User: The target is the DRBM domain of ribonuclease 3 from Syntrophobacter fumaroxidans: DYKTQLQELTQARYKLTPVYVLDREEGPDHDKTFHMNVVLEGQVLAGGSGKSKKDAQQAAAEKALQIIAA

The starting antibody Fv, numbered sequentially along each chain: VH: QVQLVQSGAEVKKPGASVKVSCKASGYTFTSGAMHWVRQAPGQGLEWIGYILPILNVTYYNQKFKNRVTMTRDTSTSTAYMELSRLRSEDTAVYYCARDYNVEGRFISYFDIWGQGTTLTVSS VL: DIQMTQSPSSLSASVGDRVTITCKASQSLSKRGDNLLNWYQQKPGKAPKLLIYAASSLQSGVPSRFSGSGSGTDFTLTISPVQAEDFATYYCQQDRIVPTTFGAGTKLELK

Backbone model:
Amino acid sequence: DYKTQLQELTQARYKLTPVYVLDREEGPDHDKTFHMNVVLEGQVLAGGSGKSKKDAQQAAAEKALQIIAA
Amino acid sequence: QVQLVQSGAEVKKPGASVKVSCKASGYTFTSGAMHWVRQAPGQGLEWIGYILPILNVTYYNQKFKNRVTMTRDTSTSTAYMELSRLRSEDTAVYYCARDYNVEGRFISYFDIWGQGTTLTVSS
Amino acid sequence: DIQMTQSPSSLSASVGDRVTITCKASQSLSKRGDNLLNWYQQKPGKAPKLLIYAASSLQSGVPSRFSGSGSGTDFTLTISPVQAEDFATYYCQQDRIVPTTFGAGTKLELK
């Protein structure tokens, strides 16, 4: 689970916990796309999207891990 | 060899600002956090904050809120700390220190320190 | 914030002595079985030097006469036997939470 991996990494290395912030929602009420940003100490690390807030958060976390692990 | 080399001593008047540099060599500058710690004459060590060079994320000790700014230039592997609205109490030696984190564990420590930059704030 | 209480503030010793320095934290420094407490040595005019990390792990290049022990809130640095080059000030540091904090220091002086 990418959210868990990112939290573990940022807490171990930096003693910080990521926060997920809704950027925007798109589409009709029955078929919304959610856009979420993962934020560390006020700075956006990455964004992601999905059909639920949870899926968007996982997508954002995966991208953030790619940046940090690189 | 891994080292951190800091800029030279500074003398400032109250109300001024100072910017101290810390140049890293011998390791990947973006691989870990850079911390700043100061030590007033005859006193102990006081943590100021850190910058994460890869992410450009900073975290400051609340005591220095609104007076400290940490930046970096990844192209020159250099970290900077600026302290504004200086007071005589800011007279201290300022150190940069590399934070080493044991992979997969919560263990961290300052394994490499700069030589220190002496700041004197006097009228 | 976690306060670190270090004692004694100073002590005198002769070469060959066994000395102990204690450090107490206002909250547990344990996280997933690791005790996040570090010890540093500082000589006049010099930057601190890491001696011990994670309460008891000896940093590379540090002589084995230095040892650390303790867990939770109570920690000890032991130097045995003291050598001439060990007269310095010693600091503990908790690294469990930010802000990371240091003890006030213990000055080890030649008797």
């Amino acid at each position: 689970d990418y959210k868990t991996q990112l939290q573990e990494l940022t807490q171990a290395r930096y003693k910080l916990t990521p926060v997920y912030v809704l950027d925007r929602e798109e589409g009709p009420d029955h078929d919304k796309t959610f856009h979420m940003n993962v934020v560390l100490e006020g700075q956006v690390l990455a964004g992601g999207s999905g059909k639920s807030k949870k899926d968007a958060q996982q997508a954002a976390a995966e991208k953030a891990l790619q940046i940090i692990a690189a | 060899q891994v080292q951190l080399v800091q800029s030279g001593a500074e003398v400032k008047k109250p109300g001024a600002s100072v910017k101290v540099s810390c140049k890293a060599s011998g390791y990947t500058f973006t691989s870990g956090a850079m911390h700043w710690v100061r030590q007033a004459p005859g006193q102990g060590l006081e943590w100021i904050g850190y910058i994460l060079p890869i992410l450009n994320v900073t975290y400051y000790n609340q005591k220095f809120k609104n007076r400290v700014t940490m930046t970096r230039d990844t192209s020159t592997s250099t970290a900077y700390m600026e302290l504004s609205r200086l007071r005589s109490e800011d007279t201290a030696v300022y150190y940069c220190a590399r934070d080493y984190n044991v992979e997969g564990r919560f263990i961290s420590y300052f394994d490499i320190w700069g030589q220190g930059t002496t700041l004197t704030v006097s009228s | 914030d976690i306060q670190m209480t270090q004692s004694p503030s100073s002590l005198s010793a002769s070469v060959g002595d066994r000395v102990t320095i204690t450090c107490k934290a206002s909250q547990s420094l344990s996280k997933r079985g690791d005790n996040l407490l570090n010890w540093y040595q500082q000589k006049p005019g010099k930057a601190p030097k890491l001696l011990i990390y994670a309460a008891s792990s000896l940093q590379s290049g540090v002589p084995s006469r230095f040892s650390g022990s303790g867990s939770g809130t109570d920690f000890t640095l032991t130097i045995s036997p003291v050598q001439a080059e060990d007269f310095a000030t010693y600091y503990c540091q908790q690294d469990r939470i930010v802000p990371t904090t240091f003890g006030a220091g213990t000055k080890l002086e030649l008797k």

Expert: Structures and binding effects here are model predictions, so experiments might show something different.

User: Could H:p.Phe106Gln in the heavy chain, with L:p.Ile97Val in the light, boost binding?

Expert: No, predicted binding falls, so the start remains the parent sequence. H:Phe106 in CDR-H3 rests against the target's helical Gln11 and Ala12, while L:Ile97 grazes target Lys15. The design has no reliable pose; losing the aromatic ring may matter, but neither edit is isolated.

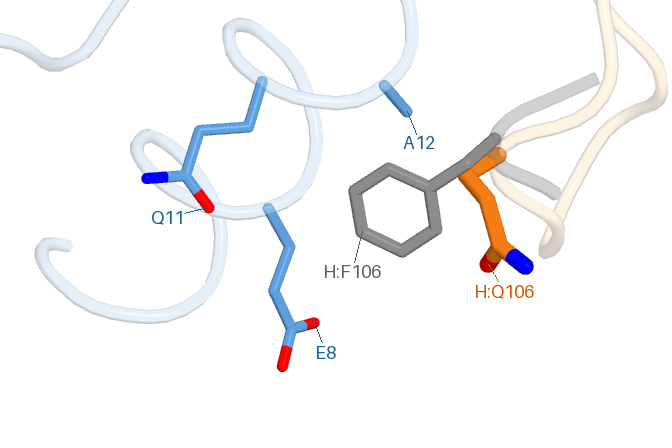
H:p.Phe106Gln, with the old side chain gray, the new orange, and target Glu8, Gln11 and Ala12 blue. In every panel, a dashed line is a polar contact in that particular model; the description keeps to bonds found in a majority of the models.

User: What is the expected effect of H:p.Leu52Phe with H:p.Leu55Tyr?

Expert: They are expected to diminish binding sharply. In CDR-H2, H:Leu52 meets target Tyr14, and H:Leu55 meets target Leu45 and Ile68. The new placement is uncertain, but rigid rings may crowd these hydrophobic patches.

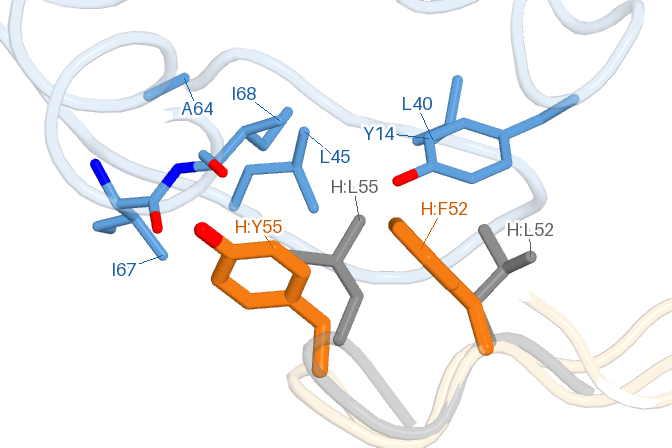
H:p.Leu52Phe and H:p.Leu55Tyr overlaid on the parent pose, near target Tyr14, Leu45 and Ile68.

User: Is the interaction likely to be reinforced by H:p.Val57Gln with L:p.Arg32Tyr?

Expert: No, it is predicted to be severely undermined. H:Val57 lies against target Gln43, and L:Arg32 in CDR-L1 forms a salt bridge with target Glu8. No dependable pose emerges. Tyrosine lacks the bridging charge, though either edit could be responsible.

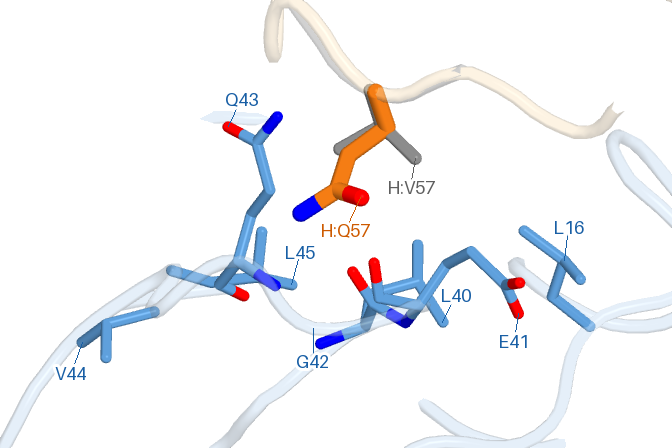
H:p.Val57Gln overlaid on the parent pose, near target Glu41 and Gln43.

User: Could H:p.Ile54Arg boost binding?

Expert: Yes, predicted binding rises, and this design becomes the parent sequence. Isoleucine only brushes target Ile67 and Ile68. Arginine packs against target Ile68 and Ala70 and hydrogen-bonds to their backbones. Its long, positive side chain probably suits this helix end, where carbonyls often lack partners.

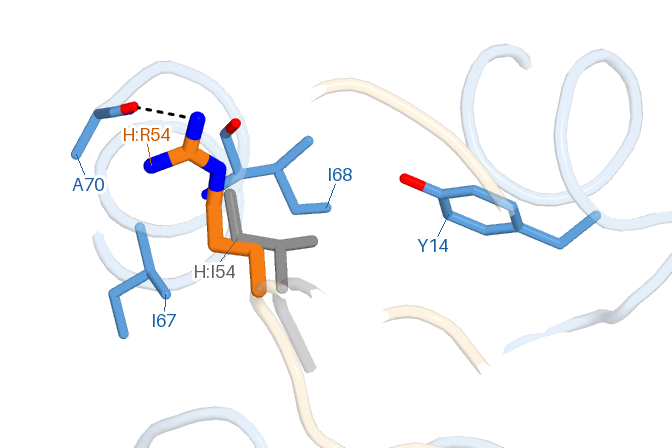
H:p.Ile54Arg beside target Ile67, Ile68 and Ala70.

User: What should L:p.Asp95Glu do to binding?

Expert: It is expected to diminish binding greatly. L:Asp95 in CDR-L3 holds target Lys15 through a salt bridge, packing and a backbone hydrogen bond. Glutamate keeps the charge, so its extra length may be the problem, although its placement is unresolved.

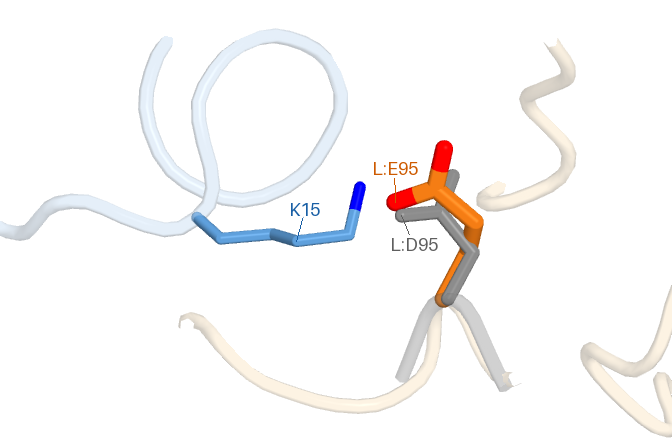
L:p.Asp95Glu overlaid on the parent pose, near target Lys15.

User: Is H:p.Asn101Asp likely to reinforce the interaction?

Expert: No, the modelled interaction weakens. Aspartate still leans on target Arg13 but loses the hydrogen bond to target Ala12's backbone, plausibly because it lacks asparagine's amide donor. H:Phe106 also trades target Gln11 for Leu9.

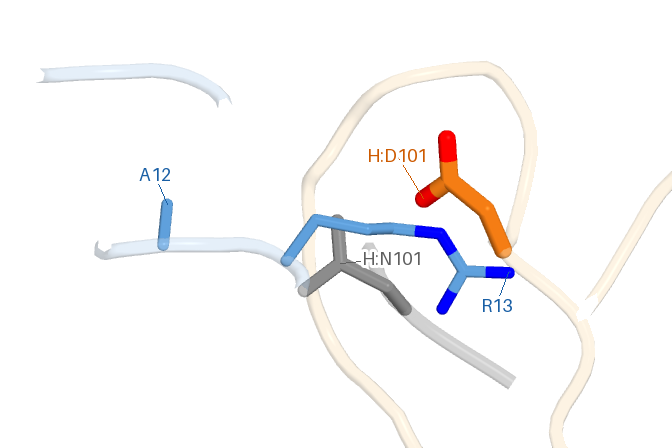
H:p.Asn101Asp beside target Ala12 and Arg13.

User: Could H:p.Arg54Ser with H:p.Asp99Glu boost binding?

Expert: No, predicted binding drops steeply, without a trustworthy pose. Serine is probably too short for arginine's bonds to target Ile68 and Ala70. Lengthening H:Asp99, which skims target Arg13, may also contribute.

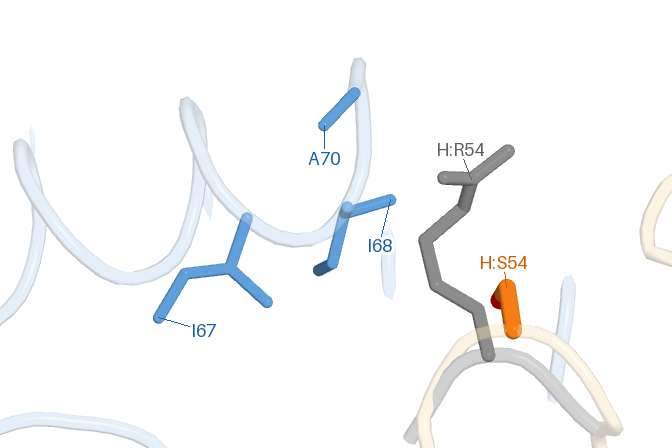
H:p.Arg54Ser overlaid on the parent pose, near target Ile68 and Ala70.

User: What is expected from L:p.Arg32Lys with L:p.Ile97Val?

Expert: Binding is expected to diminish. Lysine stays positive but loses the salt bridge, hardly reaching target Glu8, while valine grazes target Lys15 as isoleucine does. H:Arg54 also loses its hydrogen bond to target Ile68. The reach of L:Arg32 may matter, but L:p.Ile97Val cannot be excluded.

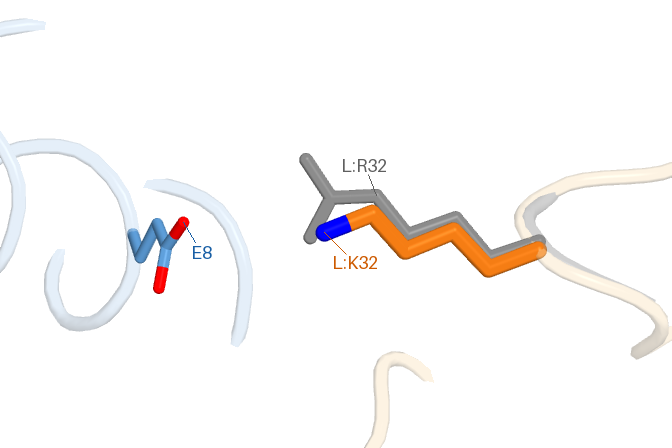
L:p.Arg32Lys beside target Glu8.

User: Would H:p.Ser108Gln reinforce the interaction?

Expert: No, it is predicted to undermine it badly. H:Ser108 in CDR-H3 lightly touches target Ala12 and Lys15. Glutamine may need more room than exists there, though no reliable pose confirms this.

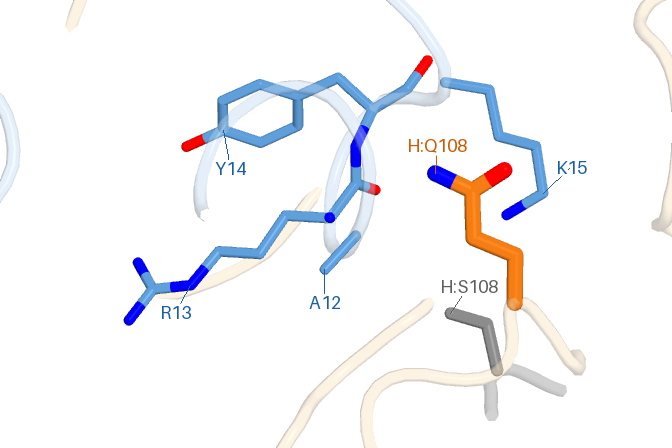
H:p.Ser108Gln overlaid on the parent pose, near target Ala12 and Lys15.

User: Could H:p.Asn101Trp boost binding?

Expert: No, computed binding is far weaker and the pose uncertain. A bulky indole probably cannot reproduce the small amide's bond to target Ala12 while fitting against target Arg13.

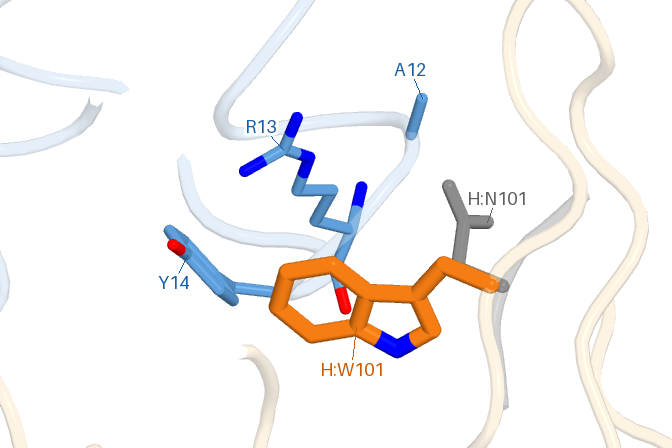
H:p.Asn101Trp overlaid on the parent pose, near target Ala12 and Arg13.

User: How should H:p.Leu52Gly with L:p.Arg32His affect binding?

Expert: They are expected to diminish it sharply. Glycine removes the side chain that meets target Tyr14, and histidine, shorter and mostly neutral, seems a poor partner for target Glu8. With no settled pose, either loss is a plausible cause.

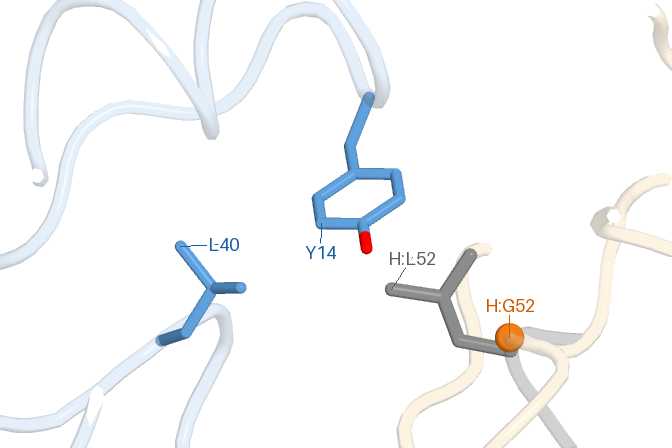
H:p.Leu52Gly overlaid on the parent pose, near target Tyr14 and Leu40.

User: Is the interaction likely to be reinforced by L:p.Asp95Trp?

Expert: No, it is predicted to be greatly undermined. Tryptophan has no clear placement and cannot form aspartate's salt bridge with target Lys15. Since glutamate also fares poorly, this position seems to need a short side chain, beyond any need for charge.

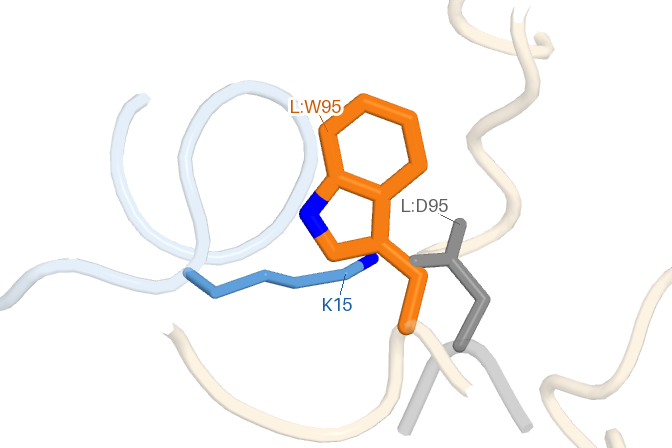
L:p.Asp95Trp beside target Lys15.

User: Could H:p.Ala33Pro with L:p.Ile97Gln boost binding?

Expert: Yes, predicted binding improves, and both edits enter the parent sequence. H:Ala33 in CDR-H1 has no steady target contact, whereas proline nestles against target Tyr14. L:Gln97 still just grazes target Lys15, and L:Asp95 loses its backbone hydrogen bond to that lysine. Proline pairs well with aromatic rings, which may explain the gain, but the edits are not separated.

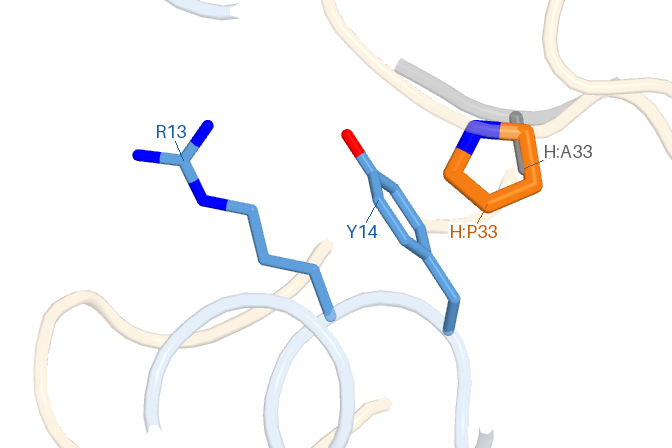
H:p.Ala33Pro beside target Arg13 and Tyr14.

User: What is the expected effect of H:p.Asn56Arg with H:p.Val57Ile?

Expert: They are expected to diminish binding. Isoleucine extends valine's packing from target Gln43 to Leu40 and Glu41. However, H:Arg56 only brushes target Gln43, losing asparagine's backbone hydrogen bond, and H:Arg54 loses its bond to target Ile68. Those losses may outweigh the added packing.

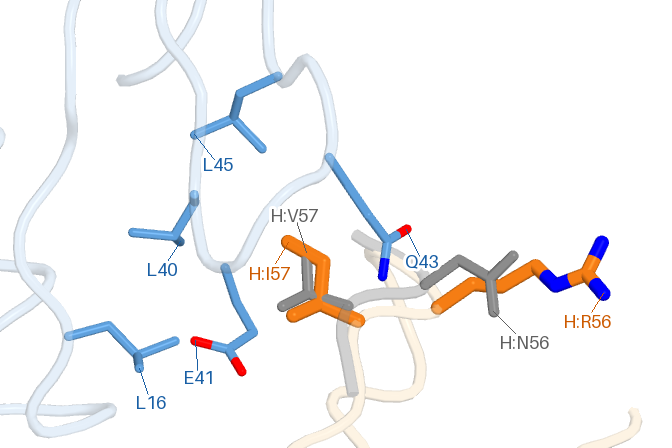
H:p.Asn56Arg and H:p.Val57Ile beside target Leu40, Glu41 and Gln43.

User: Would H:p.Pro33Asn with H:p.Val57Ile reinforce the interaction?

Expert: No, the modelled interaction is much weaker, with no dependable pose. Polar asparagine may forfeit proline's fit against target Tyr14. Isoleucine, replacing the valine against target Gln43, also appears in the previous design and could share the blame.

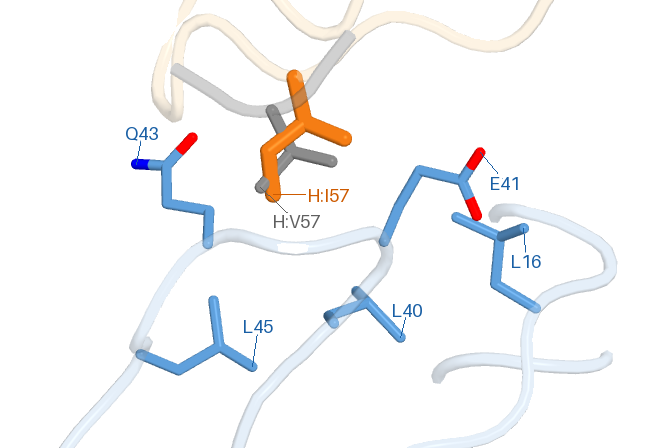
H:p.Val57Ile beside target Leu40, Glu41 and Gln43.

User: Could H:p.Thr58Arg with L:p.Val98Leu boost binding?

Expert: Yes, predicted binding rises, and the parent sequence takes both edits. Their own contacts look unchanged: H:Arg58 skims target Glu41, and L:Leu98 rests on target Lys15. Nearby, H:Val57 gains packing with target Glu41, and L:Asp95 with target Lys15. Charge attraction or a snugger fit may help, but the contacts do not settle which edit matters.

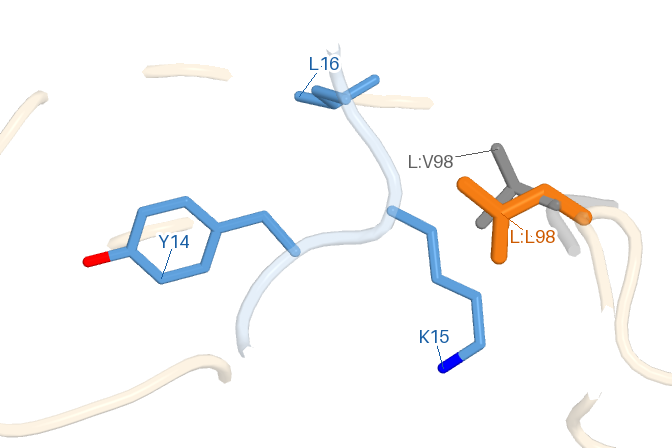
L:p.Val98Leu beside target Tyr14, Lys15 and Leu16.

User: What should H:p.Ser108Tyr with L:p.Leu98Ile do to binding?

Expert: They are expected to diminish it greatly. Tyrosine swaps serine's faint contacts for packing against target Arg13, while isoleucine stays on target Lys15. H:Arg54 gains contact with target Ile67, and H:Val57 trades target Glu41 for Leu40. Yet the hydrogen bonds from H:Arg54 to target Ile68 and H:Asn101 to target Ala12 disappear. As with glutamine, bulk replacing H:Ser108 may disturb the fit, though L:Ile98 could contribute.

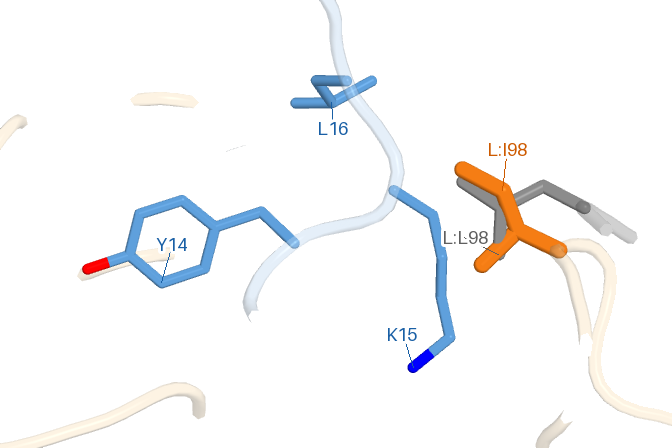
L:p.Leu98Ile beside target Tyr14, Lys15 and Leu16.

User: Which design is best overall?

Expert: The one carrying H:p.Ala33Pro, H:p.Ile54Arg, H:p.Thr58Arg, L:p.Ile97Gln and L:p.Val98Leu. It is predicted to bind far better than the start, with a confidently modelled interface.

Its sequence: VH: QVQLVQSGAEVKKPGASVKVSCKASGYTFTSGPMHWVRQAPGQGLEWIGYILPRLNVRYYNQKFKNRVTMTRDTSTSTAYMELSRLRSEDTAVYYCARDYNVEGRFISYFDIWGQGTTLTVSS VL: DIQMTQSPSSLSASVGDRVTITCKASQSLSKRGDNLLNWYQQKPGKAPKLLIYAASSLQSGVPSRFSGSGSGTDFTLTISPVQAEDFATYYCQQDRQLPTTFGAGTKLELK

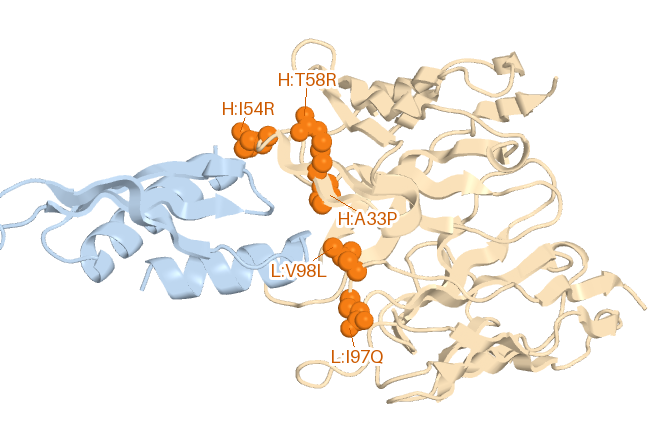
The whole complex, with the target pale blue, the binder pale orange and side chains that differ from the start as orange spheres.

User: What does this target want from a binder?

Expert: The predictions favor surrounding target Tyr14 with H:Pro33, H:Leu52 and H:Tyr50, which also hydrogen-bonds to its backbone. Further nonpolar and aromatic packing comes from H:Leu55 on target Leu45 and Ile68, H:Val57 on target Glu41 and Gln43, H:Tyr59 on target Leu16 and Glu41, and H:Phe106 on target Gln11 and Ala12.

They also favor hydrogen-bond donors for the target's backbone: long H:Arg54 for Ile68 and Ala70, and compact H:Asn101 for Ala12. Target Glu8 pairs with L:Arg32, and target Lys15 with L:Asp95, flanked by L:Leu98.

They disfavor enlarging L:Asp95, H:Asn101 or H:Ser108, removing the donor at H:Asn101, and making H:Leu52 and H:Leu55 aromatic together. Even edits that preserve charge deserve caution, because side-chain length appears to matter too.